# Nanobody design against an Hpt domain from Eubacterium

Target, the Hpt domain: MDSRYGMLKDVGIDIIELTDNMGFDDKMIEYVFKAFLKDENFEKLCKSIECKDYETAFFAAHTLKGVLSNLAIKNLQLICSDIVEKLRHKDYDNIDCEFKEFCNMYNEIRDTIMEVYDE

Starting nanobody, numbered sequentially rather than by an antibody scheme: EVQLVESGGGVVQPGGSLRLSCAASGSVSNFIAMAWYRQAPGKQRELVALITFNGITESADSVKGRFTISRVNAKDTVYLQMNSLRPEDTALYYCYMRQYRDSEYRQYWGQGTLVTVSS

In silico complex, binder last:
Amino acid sequence: MDSRYGMLKDVGIDIIELTDNMGFDDKMIEYVFKAFLKDENFEKLCKSIECKDYETAFFAAHTLKGVLSNLAIKNLQLICSDIVEKLRHKDYDNIDCEFKEFCNMYNEIRDTIMEVYDE
Amino acid sequence: EVQLVESGGGVVQPGGSLRLSCAASGSVSNFIAMAWYRQAPGKQRELVALITFNGITESADSVKGRFTISRVNAKDTVYLQMNSLRPEDTALYYCYMRQYRDSEYRQYWGQGTLVTVSS
Repeated sequence: MDSRYGMLKDVGIDIIELTDNMGFDDKMIEYVFKAFLKDENFEKLCKSIECKDYETAFFAAHTLKGVLSNLAIKNLQLICSDIVEKLRHKDYDNIDCEFKEFCNMYNEIRDTIMEVYDE
Repeated sequence: EVQLVESGGGVVQPGGSLRLSCAASGSVSNFIAMAWYRQAPGKQRELVALITFNGITESADSVKGRFTISRVNAKDTVYLQMNSLRPEDTALYYCYMRQYRDSEYRQYWGQGTLVTVSS
């Protein structure tokens, strides 16, 4: 296994799932993660939660859930999914703790991806 | 279940431009990314550019600034605008889709469209 994949795996990215029966090649994986580093939905989610713009927060979180699912970032995807459901059901008072955990994990994972792929 | 049909290839002089199209039909929901690959004679197929389901793009360094991938959401059509073409861009260009559906990763390839850049 490439040493880069070891670093990604250590922060919760399921590399085996990405390269399942159909397989991602190394270049596809690189480019999909580089595209992820350009995704603005995390920043939109953070700003919208801070401003209590829960409609914008829902759309940002929903899109981000899809991005995380596609990249096999499993534990972050699960937390994001919970946040999406709370926003869908307007359960705004119960988001803050989970959102803080999400942000901490997101930043760690993004920083690792940058270390691996940002030249 | 998904069919990809490329068009727009042809013969062009160095410095010229071409626009490739890829029409996707069938069960195109929940795709992860669409992409263009190319294969020159005697070479391995290489990734040229991709666009994620949420519109973020990435491209090979060899084509950055010259090629632009884009997508028309209403038509499930992906384009590759190729400017400042060079002889080394001569290749068979393939449309590609990676999809997550029915708990499985799936991939689809078009038949290819030939681009020839020569004096």

All complexes here are modelled, and the binding outcomes are predictions drawn from them, not measurements.

## L50Y

L50Y is a far poorer predicted binder than its parent, the starting design. The binder's L50, in CDR2, lies against the target's helical residues Y31 and V32. With tyrosine, no reliable pose emerges, perhaps because the ring is too large for the space.

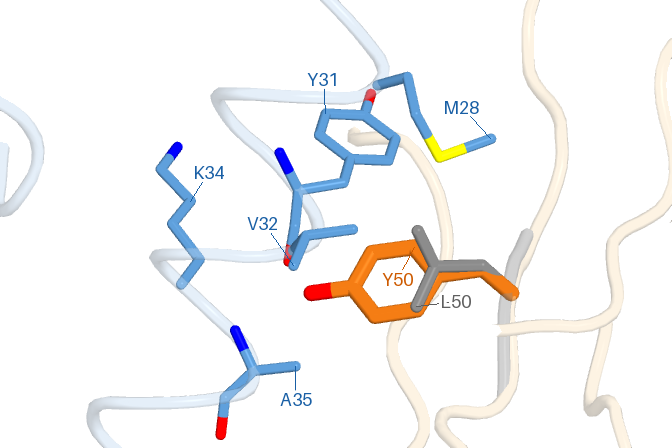
L50Y laid onto the parent's pose, with the old side chain gray, the new one orange and target residues, including Y31 and V32, blue. In every panel, a dashed line is a polar contact in that particular model; the description keeps to bonds found in a majority of the models.

## Y105R

Y105R performs about the same as the parent in silico and is not kept. This CDR3 position trades contact with the target's D20 for M22 and G23. Elsewhere, the binder's A60 backbone hydrogen-bonds to target Y31 and its R98 to the target's M22 backbone, while its L50 loses target V32, all to little net effect.

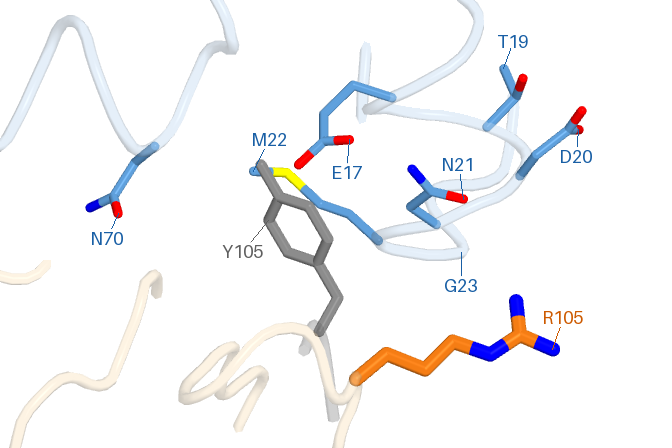
Y105R near target D20, M22 and G23.

## E58D

E58D is expected to hurt badly. The binder's E58, in CDR2, rests against target Y31 and K34 and forms a salt bridge with target K38. Aspartate keeps the charge but is one carbon shorter, and the complex becomes uncertain. Reach may therefore matter here.

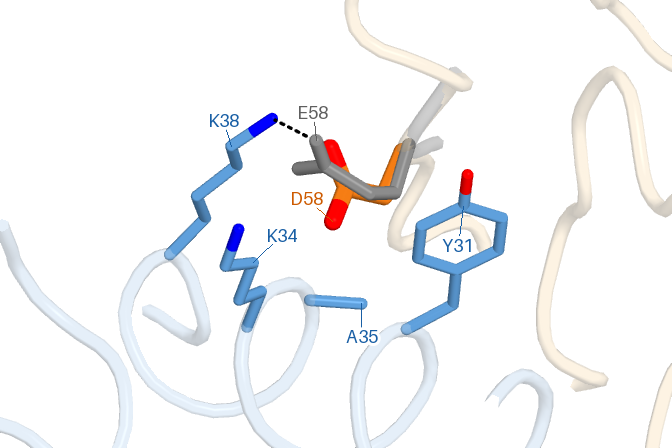
E58D beside target Y31, K34 and K38.

## E58L

E58L underperforms severely in silico, with no dependable pose. Leucine offers a nonpolar surface but cannot pair with the target's K38. Taken with E58D, this suggests that the position needs both glutamate's length and its charge.

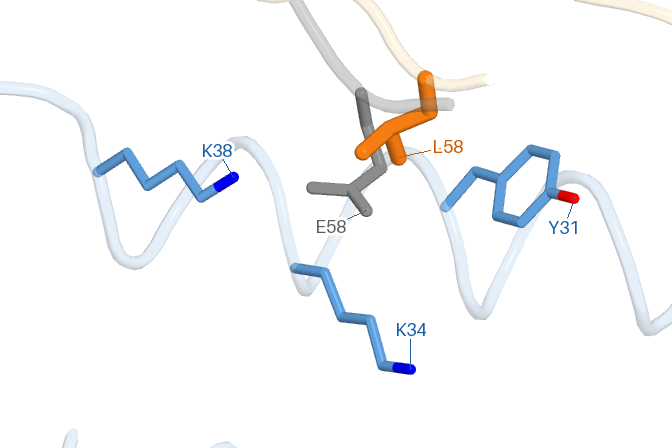
E58L with target Y31, K34 and K38.

## L50E

L50E is a much poorer predicted binder, and its placement on the target is unresolved. Glutamate is close to leucine in size, so the likely problem is burying a charge against the target's Y31 and V32.

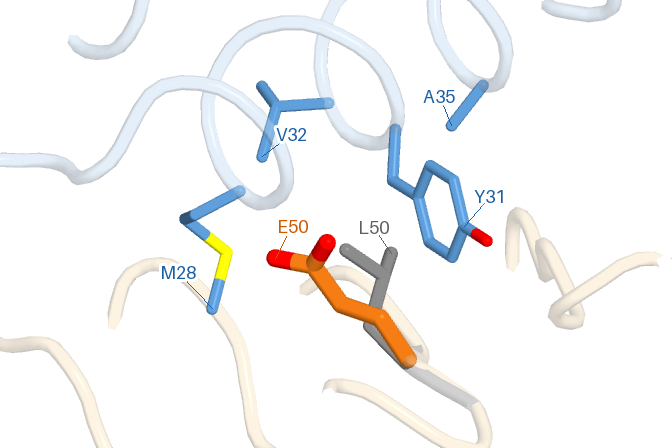
L50E overlaid on the parent's pose near target Y31 and V32.

## L50W

L50W is also expected to hurt greatly. Leucine's fit against target Y31 and V32 gives way to an unreliable complex. Tryptophan is hydrophobic, but like tyrosine it is probably too bulky. The parent remains the starting design.

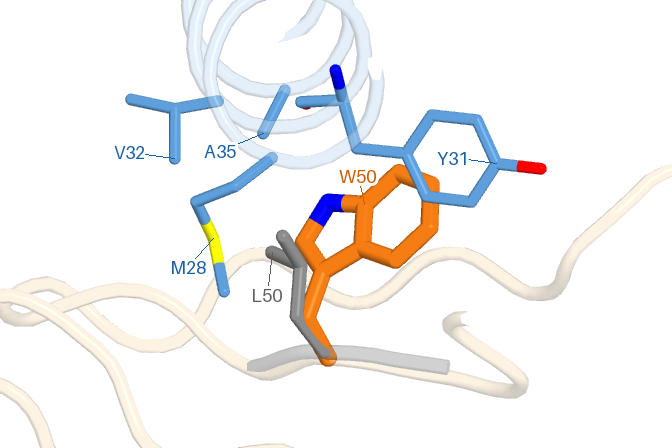
L50W superimposed on the parent's pose by target Y31 and V32.

## Y105H

With Y105H, predicted binding is essentially unchanged, and the parent stays. Histidine contacts the target's N21 and M22 instead of D20, and the side effects on binder A60, R98 and L50 match those of Y105R. Position 105 appears to accept quite different side chains.

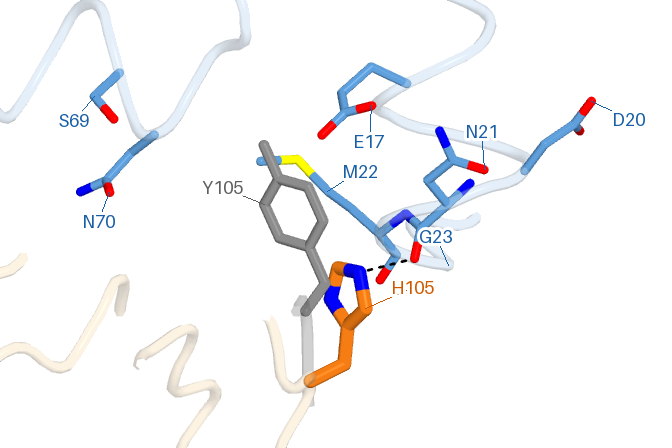
Y105H near target D20, N21 and M22.

## Y100K

Y100K outperforms the parent in silico and replaces it. In CDR3, the tyrosine has no consistent target contact, and the lysine only grazes target S69. The binder's R98 gains a hydrogen bond to the target's M22 backbone, while binder L50 and Y105 lose target V32 and D20, respectively. Similar shifts bring no benefit in the Y105 mutants, so the contacts do not explain this gain.

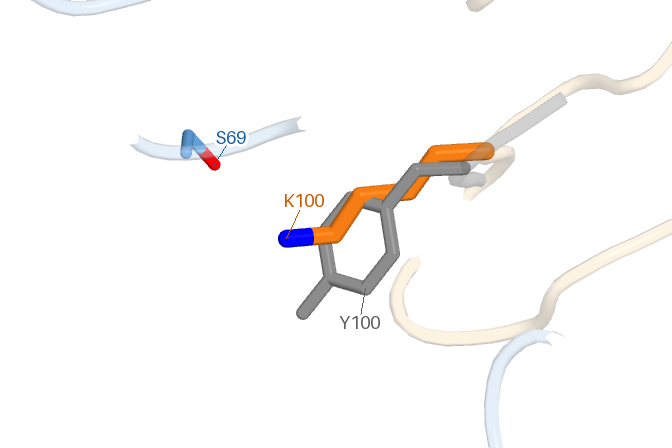
Y100K near target S69.

## R98L

R98L, made on the Y100K parent, is a better predicted binder and is carried forward. The CDR3 arginine lies against target M22 and F24 and hydrogen-bonds to the M22 backbone. Leucine keeps the nonpolar contacts, and the binder's Q107 now bonds to that backbone instead. A methionine and a phenylalanine plausibly favor a compact, uncharged neighbor.

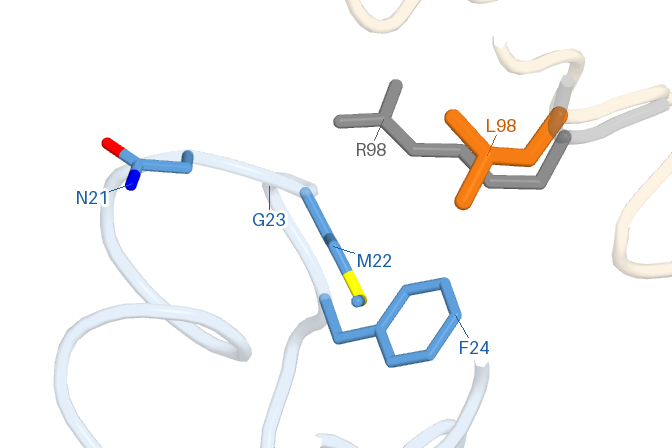
R98L against target M22 and F24.

## I56V

I56V is expected neither to help nor to hurt, so the Y100K/R98L parent stays. Both side chains at this CDR2 position touch target A35 and K38, suggesting that isoleucine's extra carbon adds little.

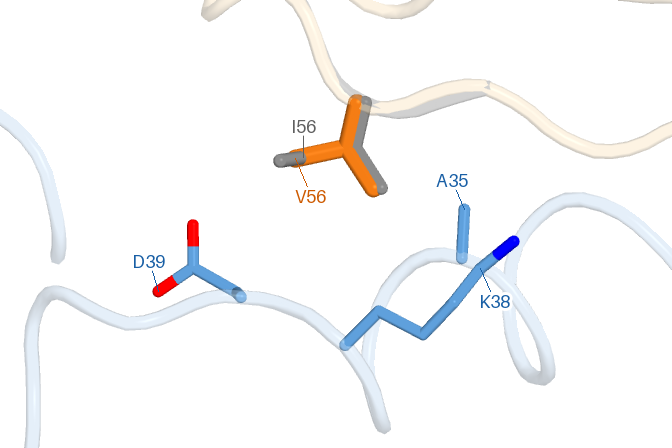
I56V beside target A35 and K38.

## F53W

F53W is about as good a predicted binder as the parent and is not adopted. The CDR2 phenylalanine covers target G66, V67 and N70, whereas tryptophan meets A35, F36, V67 and L71 in a shifted pose.

The binder's I32 gains target V32, its T52 gains target A35, and its N54 hydrogen-bonds to the A35 backbone. In exchange, the hydrogen bonds from binder N54 to target D39 and from the binder's T57 backbone to target K38 disappear, as does binder E58's contact with target K34. The gains and losses seem to cancel.

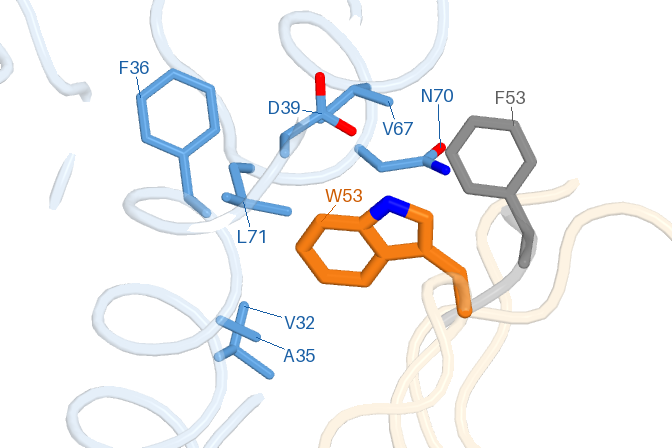
F53W among target A35, F36, V67, N70 and L71.

## S59R

S59R makes no real difference in silico and is left behind. Serine and arginine alike only brush the target's Y31 from CDR2, so the long, charged side chain finds no evident partner. The binder's framework L47 picks up target K27, without apparent benefit.

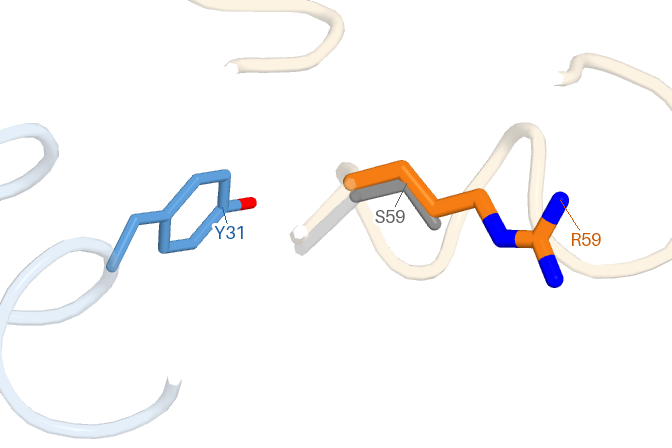
S59R near target Y31.

## A33V

A33V is expected to help, and it joins Y100K/R98L in the parent. The CDR1 alanine makes no lasting contact, but valine reaches the target's F24, in a loop, and M28, in a helix. Its added methyl groups probably fill a gap on the hydrophobic patch that the binder's L98 also touches.

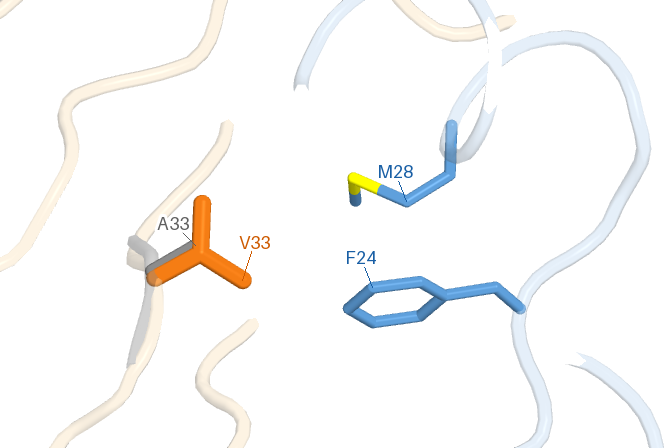
A33V against target F24 and M28.

## L50T

L50T matches the new parent in silico and is not retained. Threonine contacts target M28 and Y31, where leucine contacts Y31 and V32. The binder's L47 gains target K27, and its A60 swaps simple contact with target Y31 for a backbone hydrogen bond. Although tested on a later parent than the aromatics and glutamate, threonine fits the inference that position 50 needs a modest, uncharged side chain.

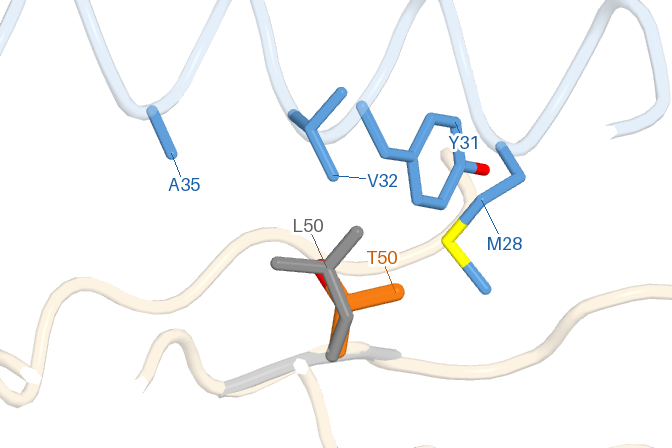
L50T by target M28, Y31 and V32.

## R101I

R101I leaves predicted binding much as it is, so arginine stays. Neither residue engages the target steadily from this CDR3 position, which probably explains why exchanging a charge for a hydrophobic group matters so little.

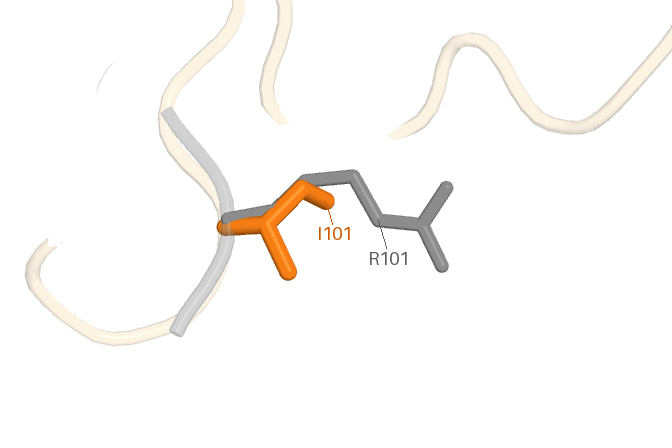
R101I, with no target residue close enough to draw.

## S59A

S59A is a comparable predicted binder and is not kept. Alanine skims the target's Y31 just as serine does. Together with S59R, this implies that neither the hydroxyl nor the size of this side chain matters much.

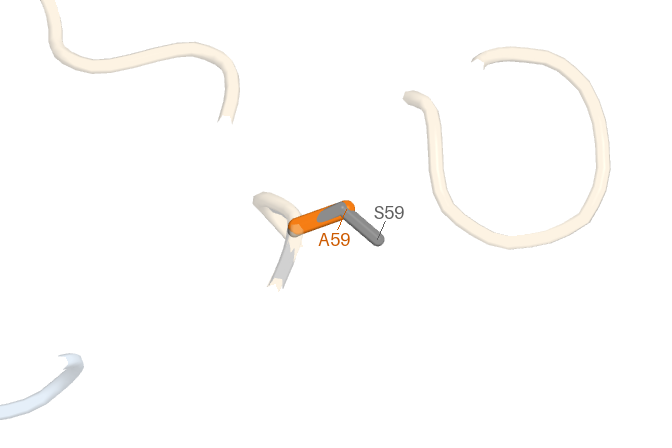
S59A, with no target residue near enough to show.

## V33L

V33L performs on a par with the parent in silico, and valine stays. Leucine keeps target M28 but loses F24. The binder's Y96 also loses target M28, its L98 loses target M22, and its Q107 no longer bonds to the M22 backbone. The contacts do not explain why these losses cost so little.

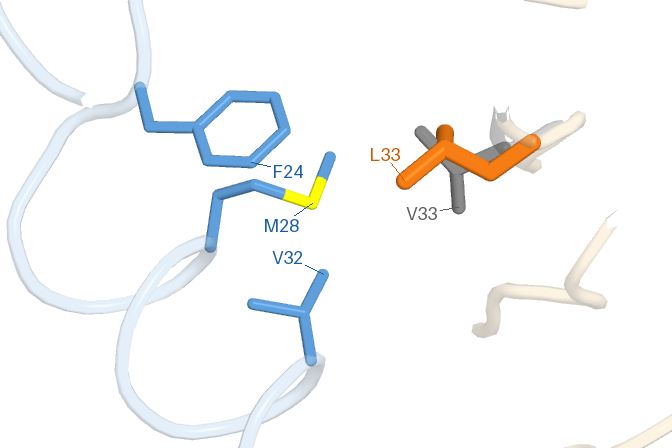
V33L near target F24, M28 and V32.

## I56V

On the parent that now carries A33V, I56V again has no clear predicted effect and is not adopted. Valine preserves isoleucine's contacts with target A35 and K38, so either branched side chain seems adequate.

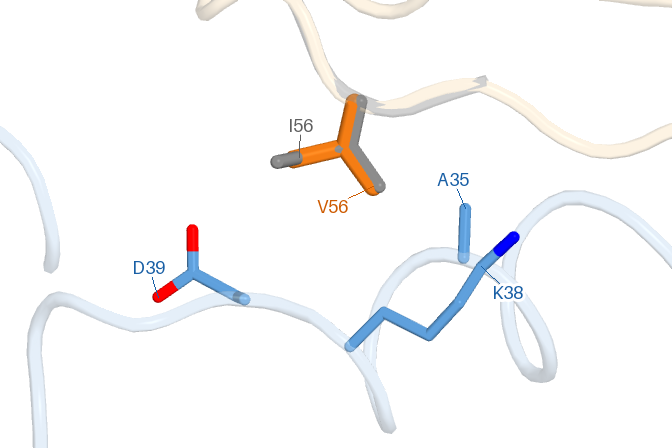
I56V next to target A35, K38 and D39.

## The final design

The best design is A33V/R98L/Y100K, a far better predicted binder than the start, with a confidently modelled interface.

Final sequence: EVQLVESGGGVVQPGGSLRLSCAASGSVSNFIVMAWYRQAPGKQRELVALITFNGITESADSVKGRFTISRVNAKDTVYLQMNSLRPEDTALYYCYMLQKRDSEYRQYWGQGTLVTVSS

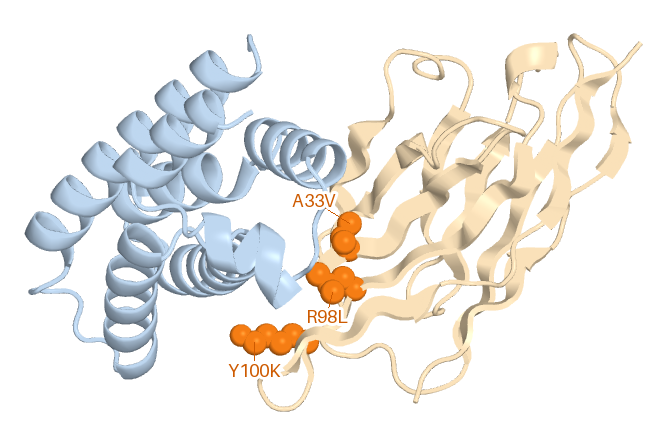
The final complex, with the target pale blue, the binder pale orange and the changed side chains as orange spheres.

## What the predictions favor

The predictions favor medium-sized nonpolar side chains against the target's M22, F24 and M28. Binder V33 and L98 supply these, alongside Y37 and Y96 on target M28. The target's Y31 and V32 suit a compact, uncharged residue at binder position 50: leucine or threonine, avoiding large rings and glutamate.

The target's K38 favors glutamate at binder position 58, where both a shorter acid and leucine are expected to hurt badly. Nearby, isoleucine or valine at binder position 56 covers target A35 and K38. At binder position 53, either phenylalanine or tryptophan serves against target V67, though the larger ring shifts the pose.

Lysine is favored over tyrosine at binder position 100, for reasons the contacts leave open. Binder positions 59, 101 and 105 tolerate the changes tried but show no predicted gain from them.